# Minibinder designs against an HTH cro/C1-type domain-containing protein

Target sequence: MLLGERIRELRAEHGVLQRQLAALLEIDTPMFSKIERGDRRAKRTQVIQLAEYFKIDKNELLTLWLADKVLDAVEDEDELKHDAIEVAQKKIG

Starting minibinder sequence: HRREQIRLAARLAVLYGYEEPYTAKLAALYAVLNRLKRELKRAGRHSRRGRHLRREIRRLRARIAIWMRYNTRVNDQIAQVQEQQAALAAQ

Folding the sequences together gives this model.
Amino acid sequence: MLLGERIRELRAEHGVLQRQLAALLEIDTPMFSKIERGDRRAKRTQVIQLAEYFKIDKNELLTLWLADKVLDAVEDEDELKHDAIEVAQKKIG
Amino acid sequence: HRREQIRLAARLAVLYGYEEPYTAKLAALYAVLNRLKRELKRAGRHSRRGRHLRREIRRLRARIAIWMRYNTRVNDQIAQVQEQQAALAAQ
């Protein structure tokens, strides 16, 4: 998961433990660990809270969060995923 | 059961003993990485010093990846123990 990998990098860079971010988001540590691993999708509000905490542009994290949704949608489409993404890319310009 | 609760708590204490030093090590490595990136910006990517800094940054990123793997593994184990604690408390 692109978002989870970025969160792990930011947390490591800032010397922050998973349980500290879990407390920030008002969830338990196992739930935060699932979000960081990519086994659970974060809520949009949680992504914004993390960006505010790390003092980075929220659009950086929201872009990764949205990209993860797109990748999940085509995950099992080995034969068509490249074509589907290409068609979608041409449509949005 | 109280015996299993005590066992899980003891395991969690051991895991925290690894988690904190791993996190501190990563923070220190990232501080060095950020300094090297600032030096690279000043030197220019294609200068002789810039090429040297790019090689040093590549080696440092490889070290960070190793410690990140250790940190990720211990954090996942902590989460698993905490899930077991929660499941036991619900029984």

All structures here are computed, and each verdict on binding is a prediction drawn from a modeled interface, not a measurement.

## Design 1: E20S

E20S is predicted to be very harmful. In the starting binder, E20 sits on the first helix and forms a salt bridge with target R19. Serine is short and uncharged, and the variant has no reliable bound model, which suggests that this charge pair is important. The starting binder remains the parent sequence, on which the next replacement is made.

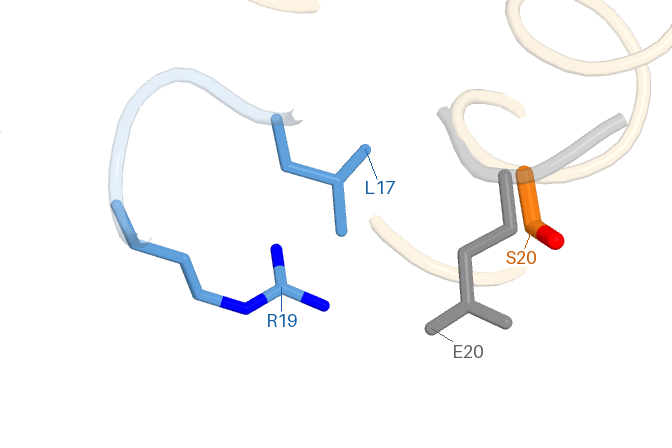
E20S overlaid on the parent's pose near target L17 and R19, with the old side chain gray, the new one orange and target residues blue. Throughout, dashed lines are the polar contacts of just the one model drawn; the text goes by what most predictions agree on, which may be fewer bonds.

## Design 2: Y16Q/N75G

Together, Y16Q and N75G are predicted to be strongly harmful. Binder Y16, on the first helix, lies against target R19, while binder N75, on the second, rests against target Q18. The pair removes an aromatic ring from one contact and the whole side chain from the other. The complex can no longer be modeled with confidence, and this design alone cannot apportion the blame.

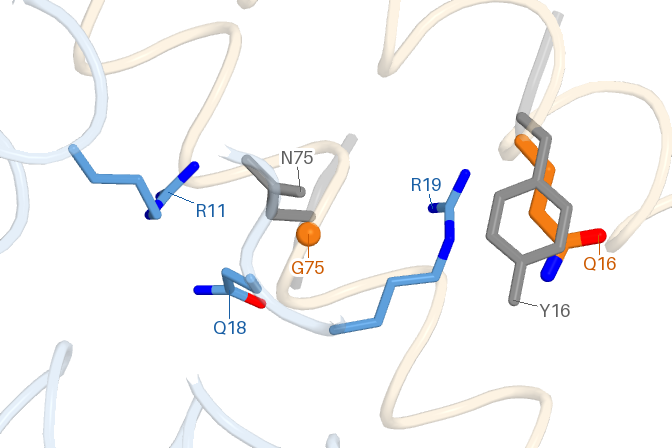
Y16Q and N75G placed on the parent's pose, with target R11, Q18 and R19.

## Design 3: Y18R

The replacement Y18R is predicted to be helpful. Neither tyrosine nor arginine at this first-helix position keeps up a contact with the target. Nearby, binder E20 gains a contact with target L17, so the effect may be indirect, but the contacts do not establish a cause. Y18R becomes part of the parent sequence.

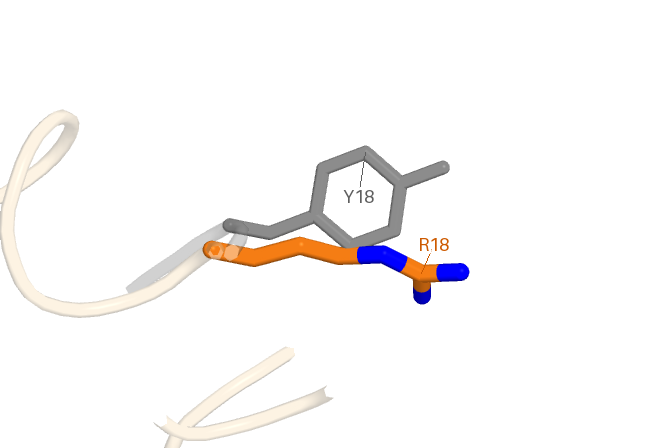
Y18R in close-up, with no target residue near enough to be drawn.

## Design 4: Y16Q/N71K

Y16Q/N71K is predicted to be severely harmful and is discarded. The binder again gives up the ring that meets target R19. On its second helix, N71, which only grazes target R11, becomes a lysine that could repel that arginine. No dependable pose emerges. Both designs containing Y16Q fare badly, which casts suspicion on it, although each carries another replacement.

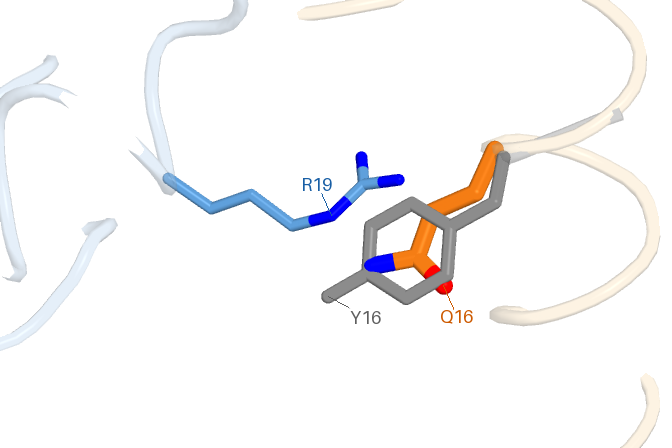
Y16Q superimposed on the parent's pose beside target R19.

## Design 5: N75G

On its own, N75G is predicted to be harmful. Where asparagine rests against target Q18, glycine makes only glancing contact with target Q18 and S33. Closer contact between binder T72 and target R8 does not make up for it. The lost side chain is a likely cause, and glycine also tends to destabilize helices.

The damage is milder than in design 2, hinting that Y16Q contributes there, though the two have different parents. The parent sequence keeps N75.

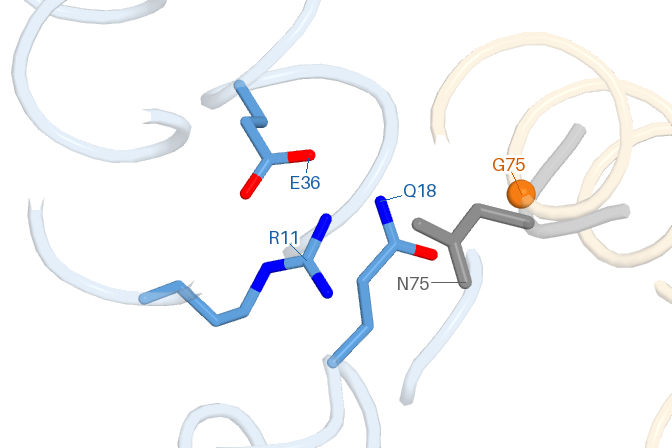
N75G shown with target R11, Q18 and E36.

## Design 6: E19A

E19A is predicted to be highly harmful. Binder E19 does two jobs on the first helix: it lies against target L17 and forms a salt bridge with target R19. Alanine has neither the reach nor the charge to match it, and the binder's placement becomes uncertain. Binder E20 is still present, so one glutamate beside this arginine appears not to be enough. E19 stays.

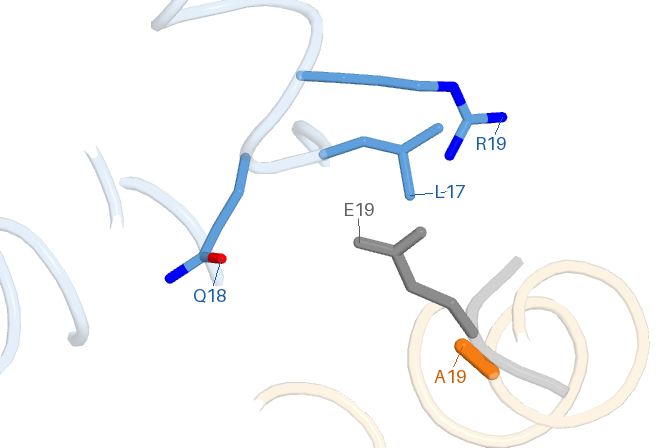
E19A laid over the parent's pose, next to target L17, Q18 and R19.

## Design 7: E20T

Like the serine before it, E20T is predicted to be very harmful. In the current parent sequence, binder E20 touches target L17 as well as pairing with target R19. Threonine offers a methyl group that serine lacks, yet it too gives no trustworthy complex. Both are short and neutral, so the position probably needs glutamate's length, its charge or both.

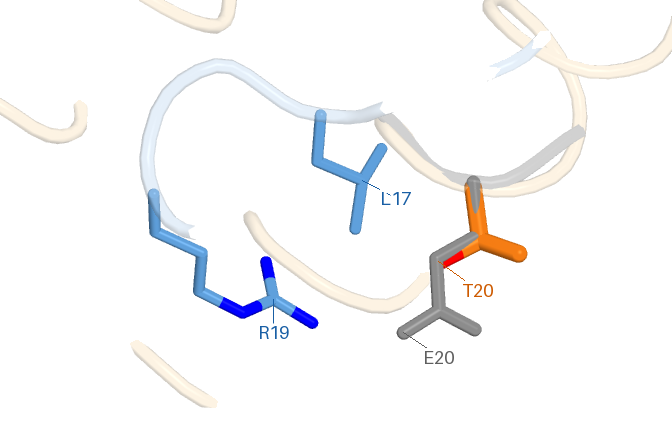
E20T alongside target L17 and R19.

## Design 8: L26E

L26E is predicted to be harmful, and the parent sequence keeps its leucine. Binder L26, on the first helix, makes a nonpolar contact with target A12. Glutamate retains contact with A12 and adds a salt bridge to target R8. Meanwhile, binder M68 gains a backbone hydrogen bond to target R8 but loses its contact with A12.

The new polar interactions bring no net gain. Plausibly, moving a charge out of water and loosening the nonpolar cover over A12 cost more than they return.

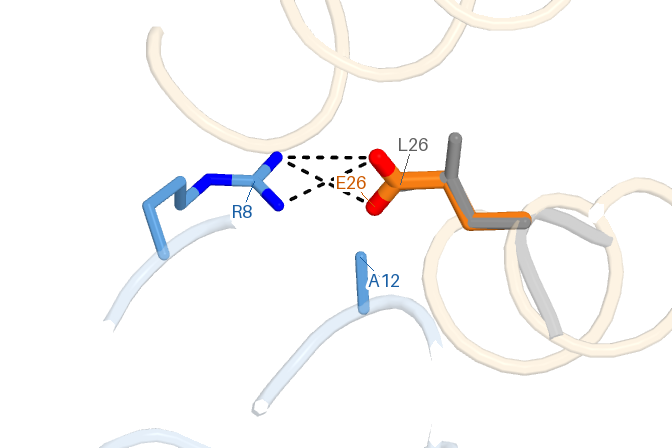
L26E with target R8 and A12.

## Design 9: A27R/N75M

The combination A27R/N75M is predicted to be severely harmful. Binder A27, on the first helix, comes close enough to target A12 for a hydrogen bond between their backbones, so there may be little room for arginine. Methionine at binder position 75 removes the polar amide beside target Q18. The model settles on no convincing arrangement, and either change could be responsible. Neither is kept.

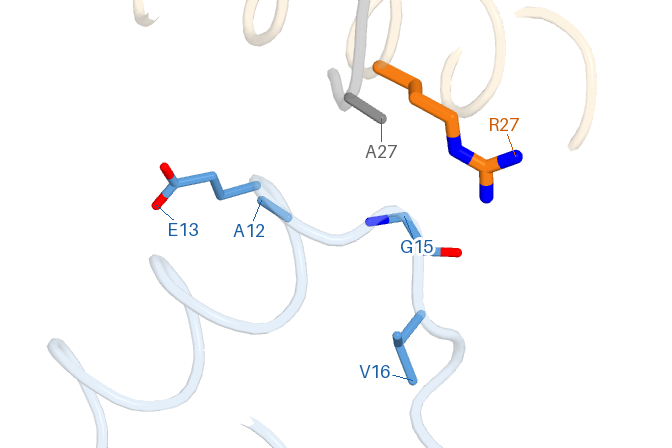
A27R set onto the parent's pose among target A12, E13, G15 and V16.

## Design 10: Y30R

Y30R is predicted to be strongly harmful. The ring of binder Y30, on the first helix, lies across target A12 and E13. Arginine might seem a good partner for the target's acidic E9 and E13, but the variant yields no reliable pose. A broad, flat side chain probably suits this surface better than a flexible charged one, so Y30 stays.

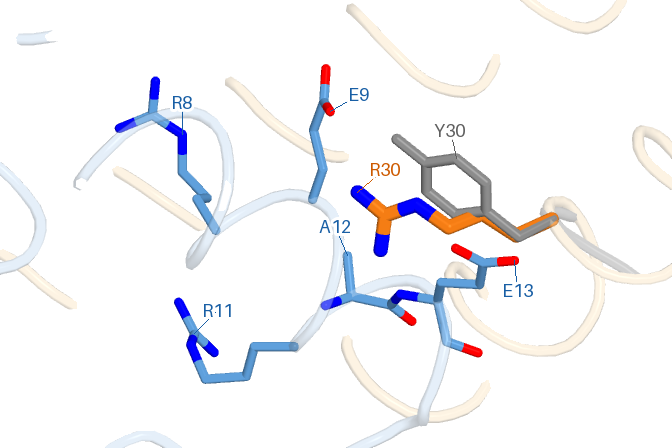
Y30R overlaid on the parent's pose, with target R8, E9, R11, A12 and E13.

## Design 11: Y30E/N75H

Y30E and N75H together are predicted to be very harmful and are dropped. The first removes the binder's ring from target A12 and E13 and puts a negative charge near that glutamate. The second brings a bulkier side chain to target Q18. The binding geometry is left unresolved. Loss of the tyrosine would fit design 10, but the histidine's share is unknown.

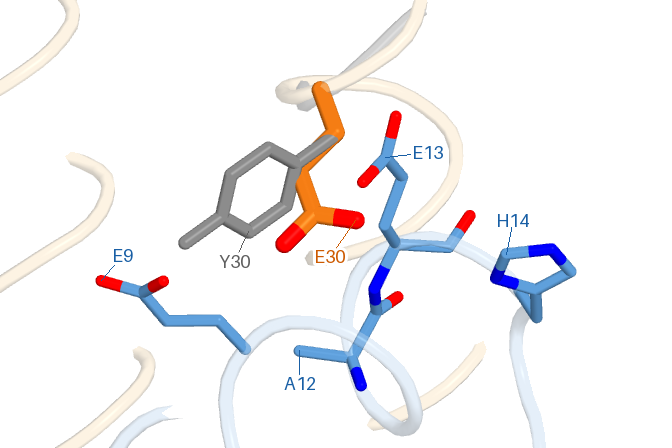
Y30E placed on the parent's pose near target E9, A12, E13 and H14.

## Design 12: Y16E/A79R

For Y16E/A79R, the prediction is again a highly harmful effect. Glutamate could in principle pair with target R19, but it removes the ring of binder Y16 and adds a charge near binder E19 and E20. Binder A79, on the second helix, only brushes target P30 and S33. Arginine there could crowd them or repel target K34 and R37. With no credible complex to inspect, these possibilities cannot be separated, and the parent sequence is unchanged.

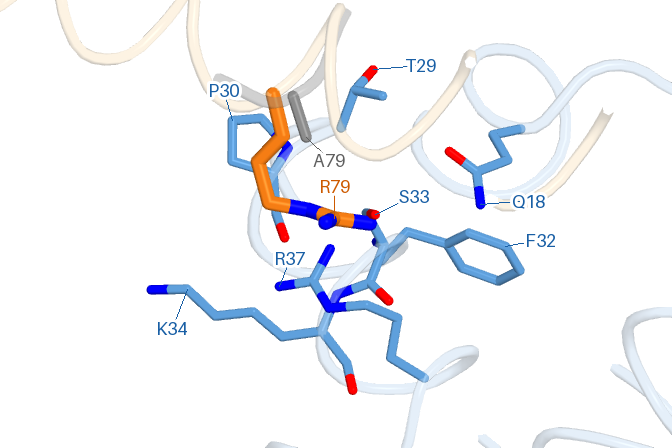
A79R superimposed on the parent's pose, with target Q18, T29, P30, F32, S33, K34 and R37.

## Design 13: Y30V/D76E

Y30V/D76E is predicted to be severely harmful. Valine is nonpolar but covers much less of target A12 and E13 than binder Y30 does. On the binder's second helix, D76 forms a salt bridge with target R37, and glutamate preserves the charge while lengthening the side chain. The binder finds no well-supported position. The missing ring is a natural suspect, but D76E cannot be called harmless on this evidence. Both are set aside.

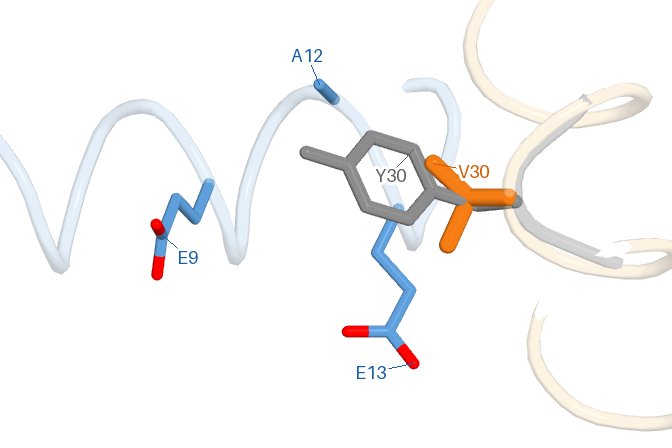
Y30V laid over the parent's pose beside target E9, A12 and E13.

## Design 14: E20W/N34K

Combining E20W with N34K is predicted to be very harmful. Tryptophan puts a large neutral ring where binder E20 meets target L17 and R19, giving up the salt bridge. Binder N34, on the first helix, hydrogen-bonds to target E13. Lysine could complement that residue's charge, but has a different reach.

No dependable bound structure results, and neither change is kept. The other replacements of E20 suggest that losing it could be enough, leaving the effect of N34K undetermined.

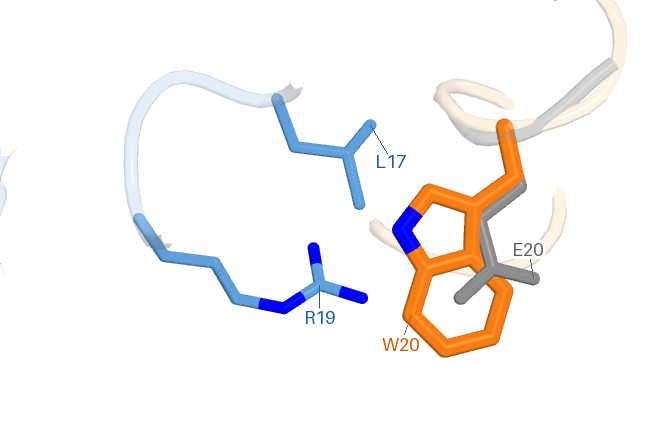
E20W set onto the parent's pose near target L17 and R19.

## Design 15: D76P

D76P is predicted to be strongly harmful. It removes the carboxylate that pairs with target R37 and puts proline inside the binder's second helix. Proline cannot donate the backbone hydrogen bond that a helix normally uses. The loss of a reliable pose may therefore reflect a distorted helix as much as a missing salt bridge. D76 is retained.

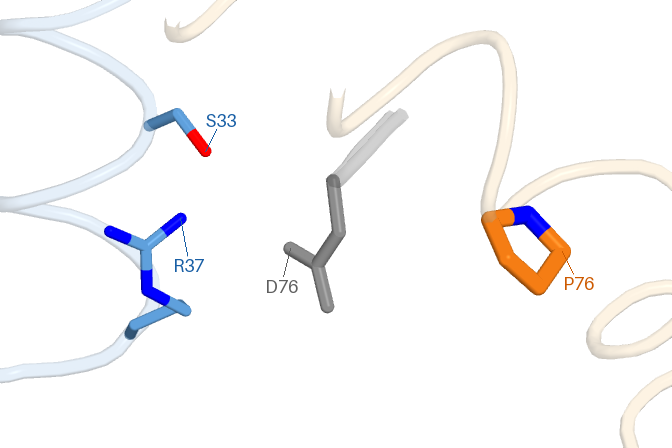
D76P overlaid on the parent's pose, with target S33 and R37.

## Design 16: N71L/Q82E

The pair N71L/Q82E is predicted to be highly harmful. Both sit on the binder's second helix. Leucine removes the hydrogen-bonding ability of N71, which lightly touches target R11. Glutamate introduces a charge where Q82 rests against the uncharged target residues T29 and P30. Either mismatch might explain why the complex cannot be placed with confidence, and neither is carried forward.

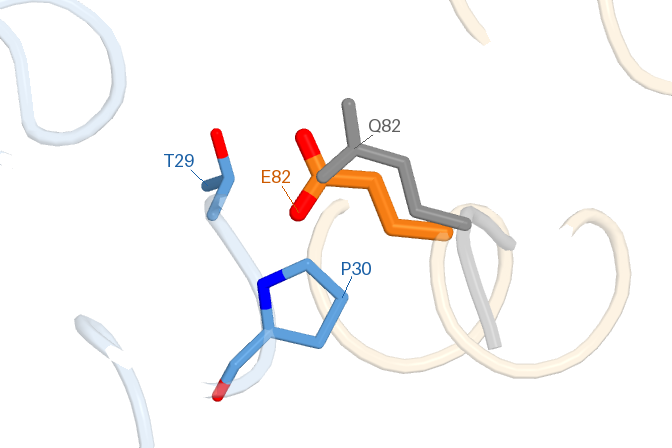
Q82E placed on the parent's pose beside target T29 and P30.

## Design 17: L26D

L26D is predicted to be very harmful, more so than L26E. Here the nonpolar contact of binder L26 with target A12 gives way to a short acidic side chain, and no clear binding mode remains. Aspartate has less hydrocarbon than glutamate to lay against A12, may not reach target R8, and is less favorable in a helix. Both results support keeping leucine.

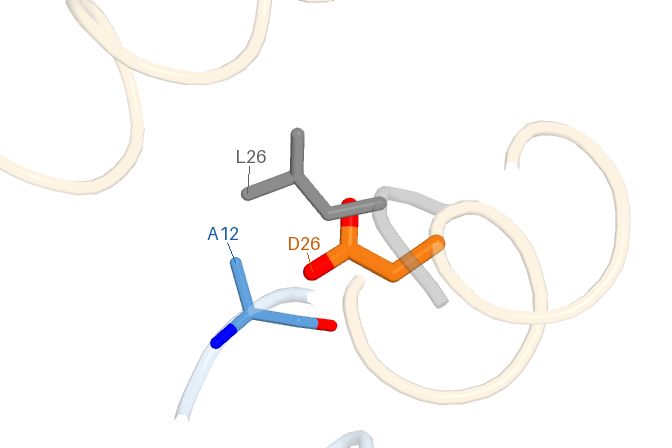
L26D superimposed on the parent's pose next to target A12.

## Design 18: T72I

T72I is predicted to be helpful. In the parent sequence, binder T72 on the second helix makes only marginal contact with target R8, whereas isoleucine sits firmly against it. The neighboring binder N71 also gains a hydrogen bond to target R11. Arginine has a hydrocarbon stem beneath its charged tip, and a larger nonpolar side chain probably fits against it better. T72I joins Y18R in the parent sequence.

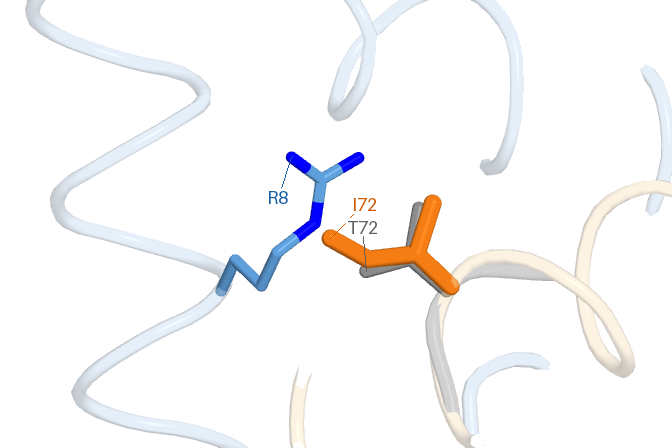
T72I with target R8.

## Design 19: R45S/Q82L

Together, R45S and Q82L are predicted to be helpful, and both are kept. Binder position 45 lies in a loop and has no lasting target contact as either arginine or serine. At binder position 82, leucine meets target T29 and P30, just as glutamine does.

A nonpolar side chain plausibly suits the proline ring and threonine methyl group. However, the contact partners are unchanged and neither replacement is tested alone, so the gain belongs to the pair.

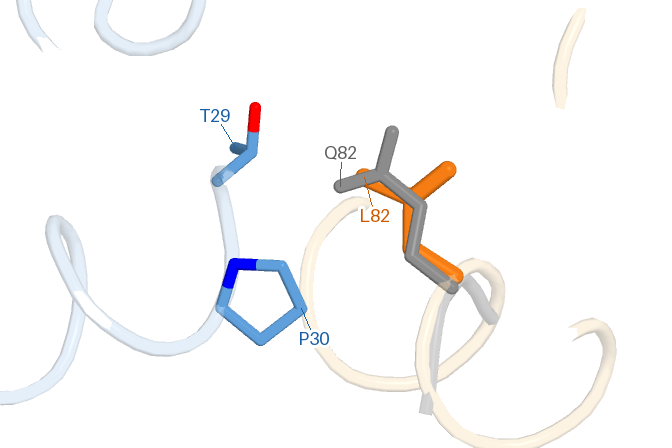
Q82L with target T29 and P30.

## Resulting sequence

The best design overall is design 19, which carries Y18R/R45S/T72I/Q82L. It is predicted to be a large improvement on the starting binder, and its interface is modeled with confidence.

Final sequence: HRREQIRLAARLAVLYGREEPYTAKLAALYAVLNRLKRELKRAGSHSRRGRHLRREIRRLRARIAIWMRYNIRVNDQIAQVLEQQAALAAQ

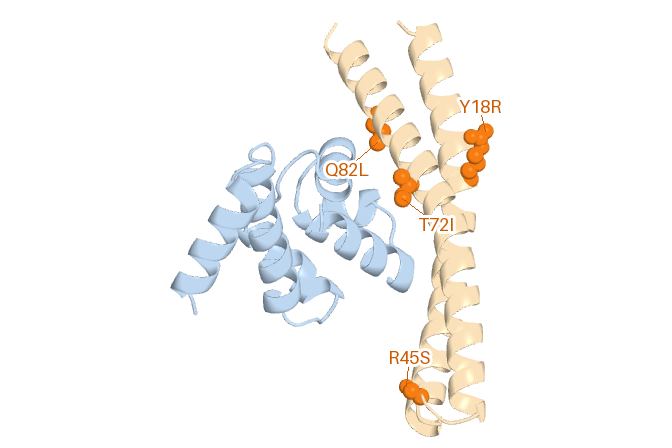
The whole final complex, with the target pale blue, the binder pale orange and the side chains that differ from the start as orange spheres.

## What this target wants from a binder

Around target L17 and R19, the predictions favor glutamates at both binder positions 19 and 20, each forming a salt bridge with R19. Making either one short and neutral is predicted to be very harmful. Binder Y16 lies against the same arginine and looks worth keeping, although it is only ever replaced alongside another residue. Binder T23 contacts target G15 and L17 and is untested.

Around target A12, the models favor nonpolar and aromatic cover from binder L26 and Y30, joined by the untested M68. Binder A27 is probably best left small, and N34 supplies a hydrogen bond to target E13.

Along the binder's second helix, the favored design has isoleucine at 72 against target R8, asparagines at 71 and 75 beside target R11 and Q18, and leucine at 82 against target T29 and P30. The support for that leucine is shared with R45S. Acidic side chains at binder positions 76 and 83 pair with target R37 and K34, though E83 is never varied. Binder R18 is also favored, despite having no steady contact with the target.

The predictions argue against acidic residues at binder position 26, arginine or other losses of the ring at 30, glycine at 75 and proline at 76. On this target, they favor preserving the existing salt bridges and improving nonpolar fit over trading a well-fitted side chain for a new charge pair.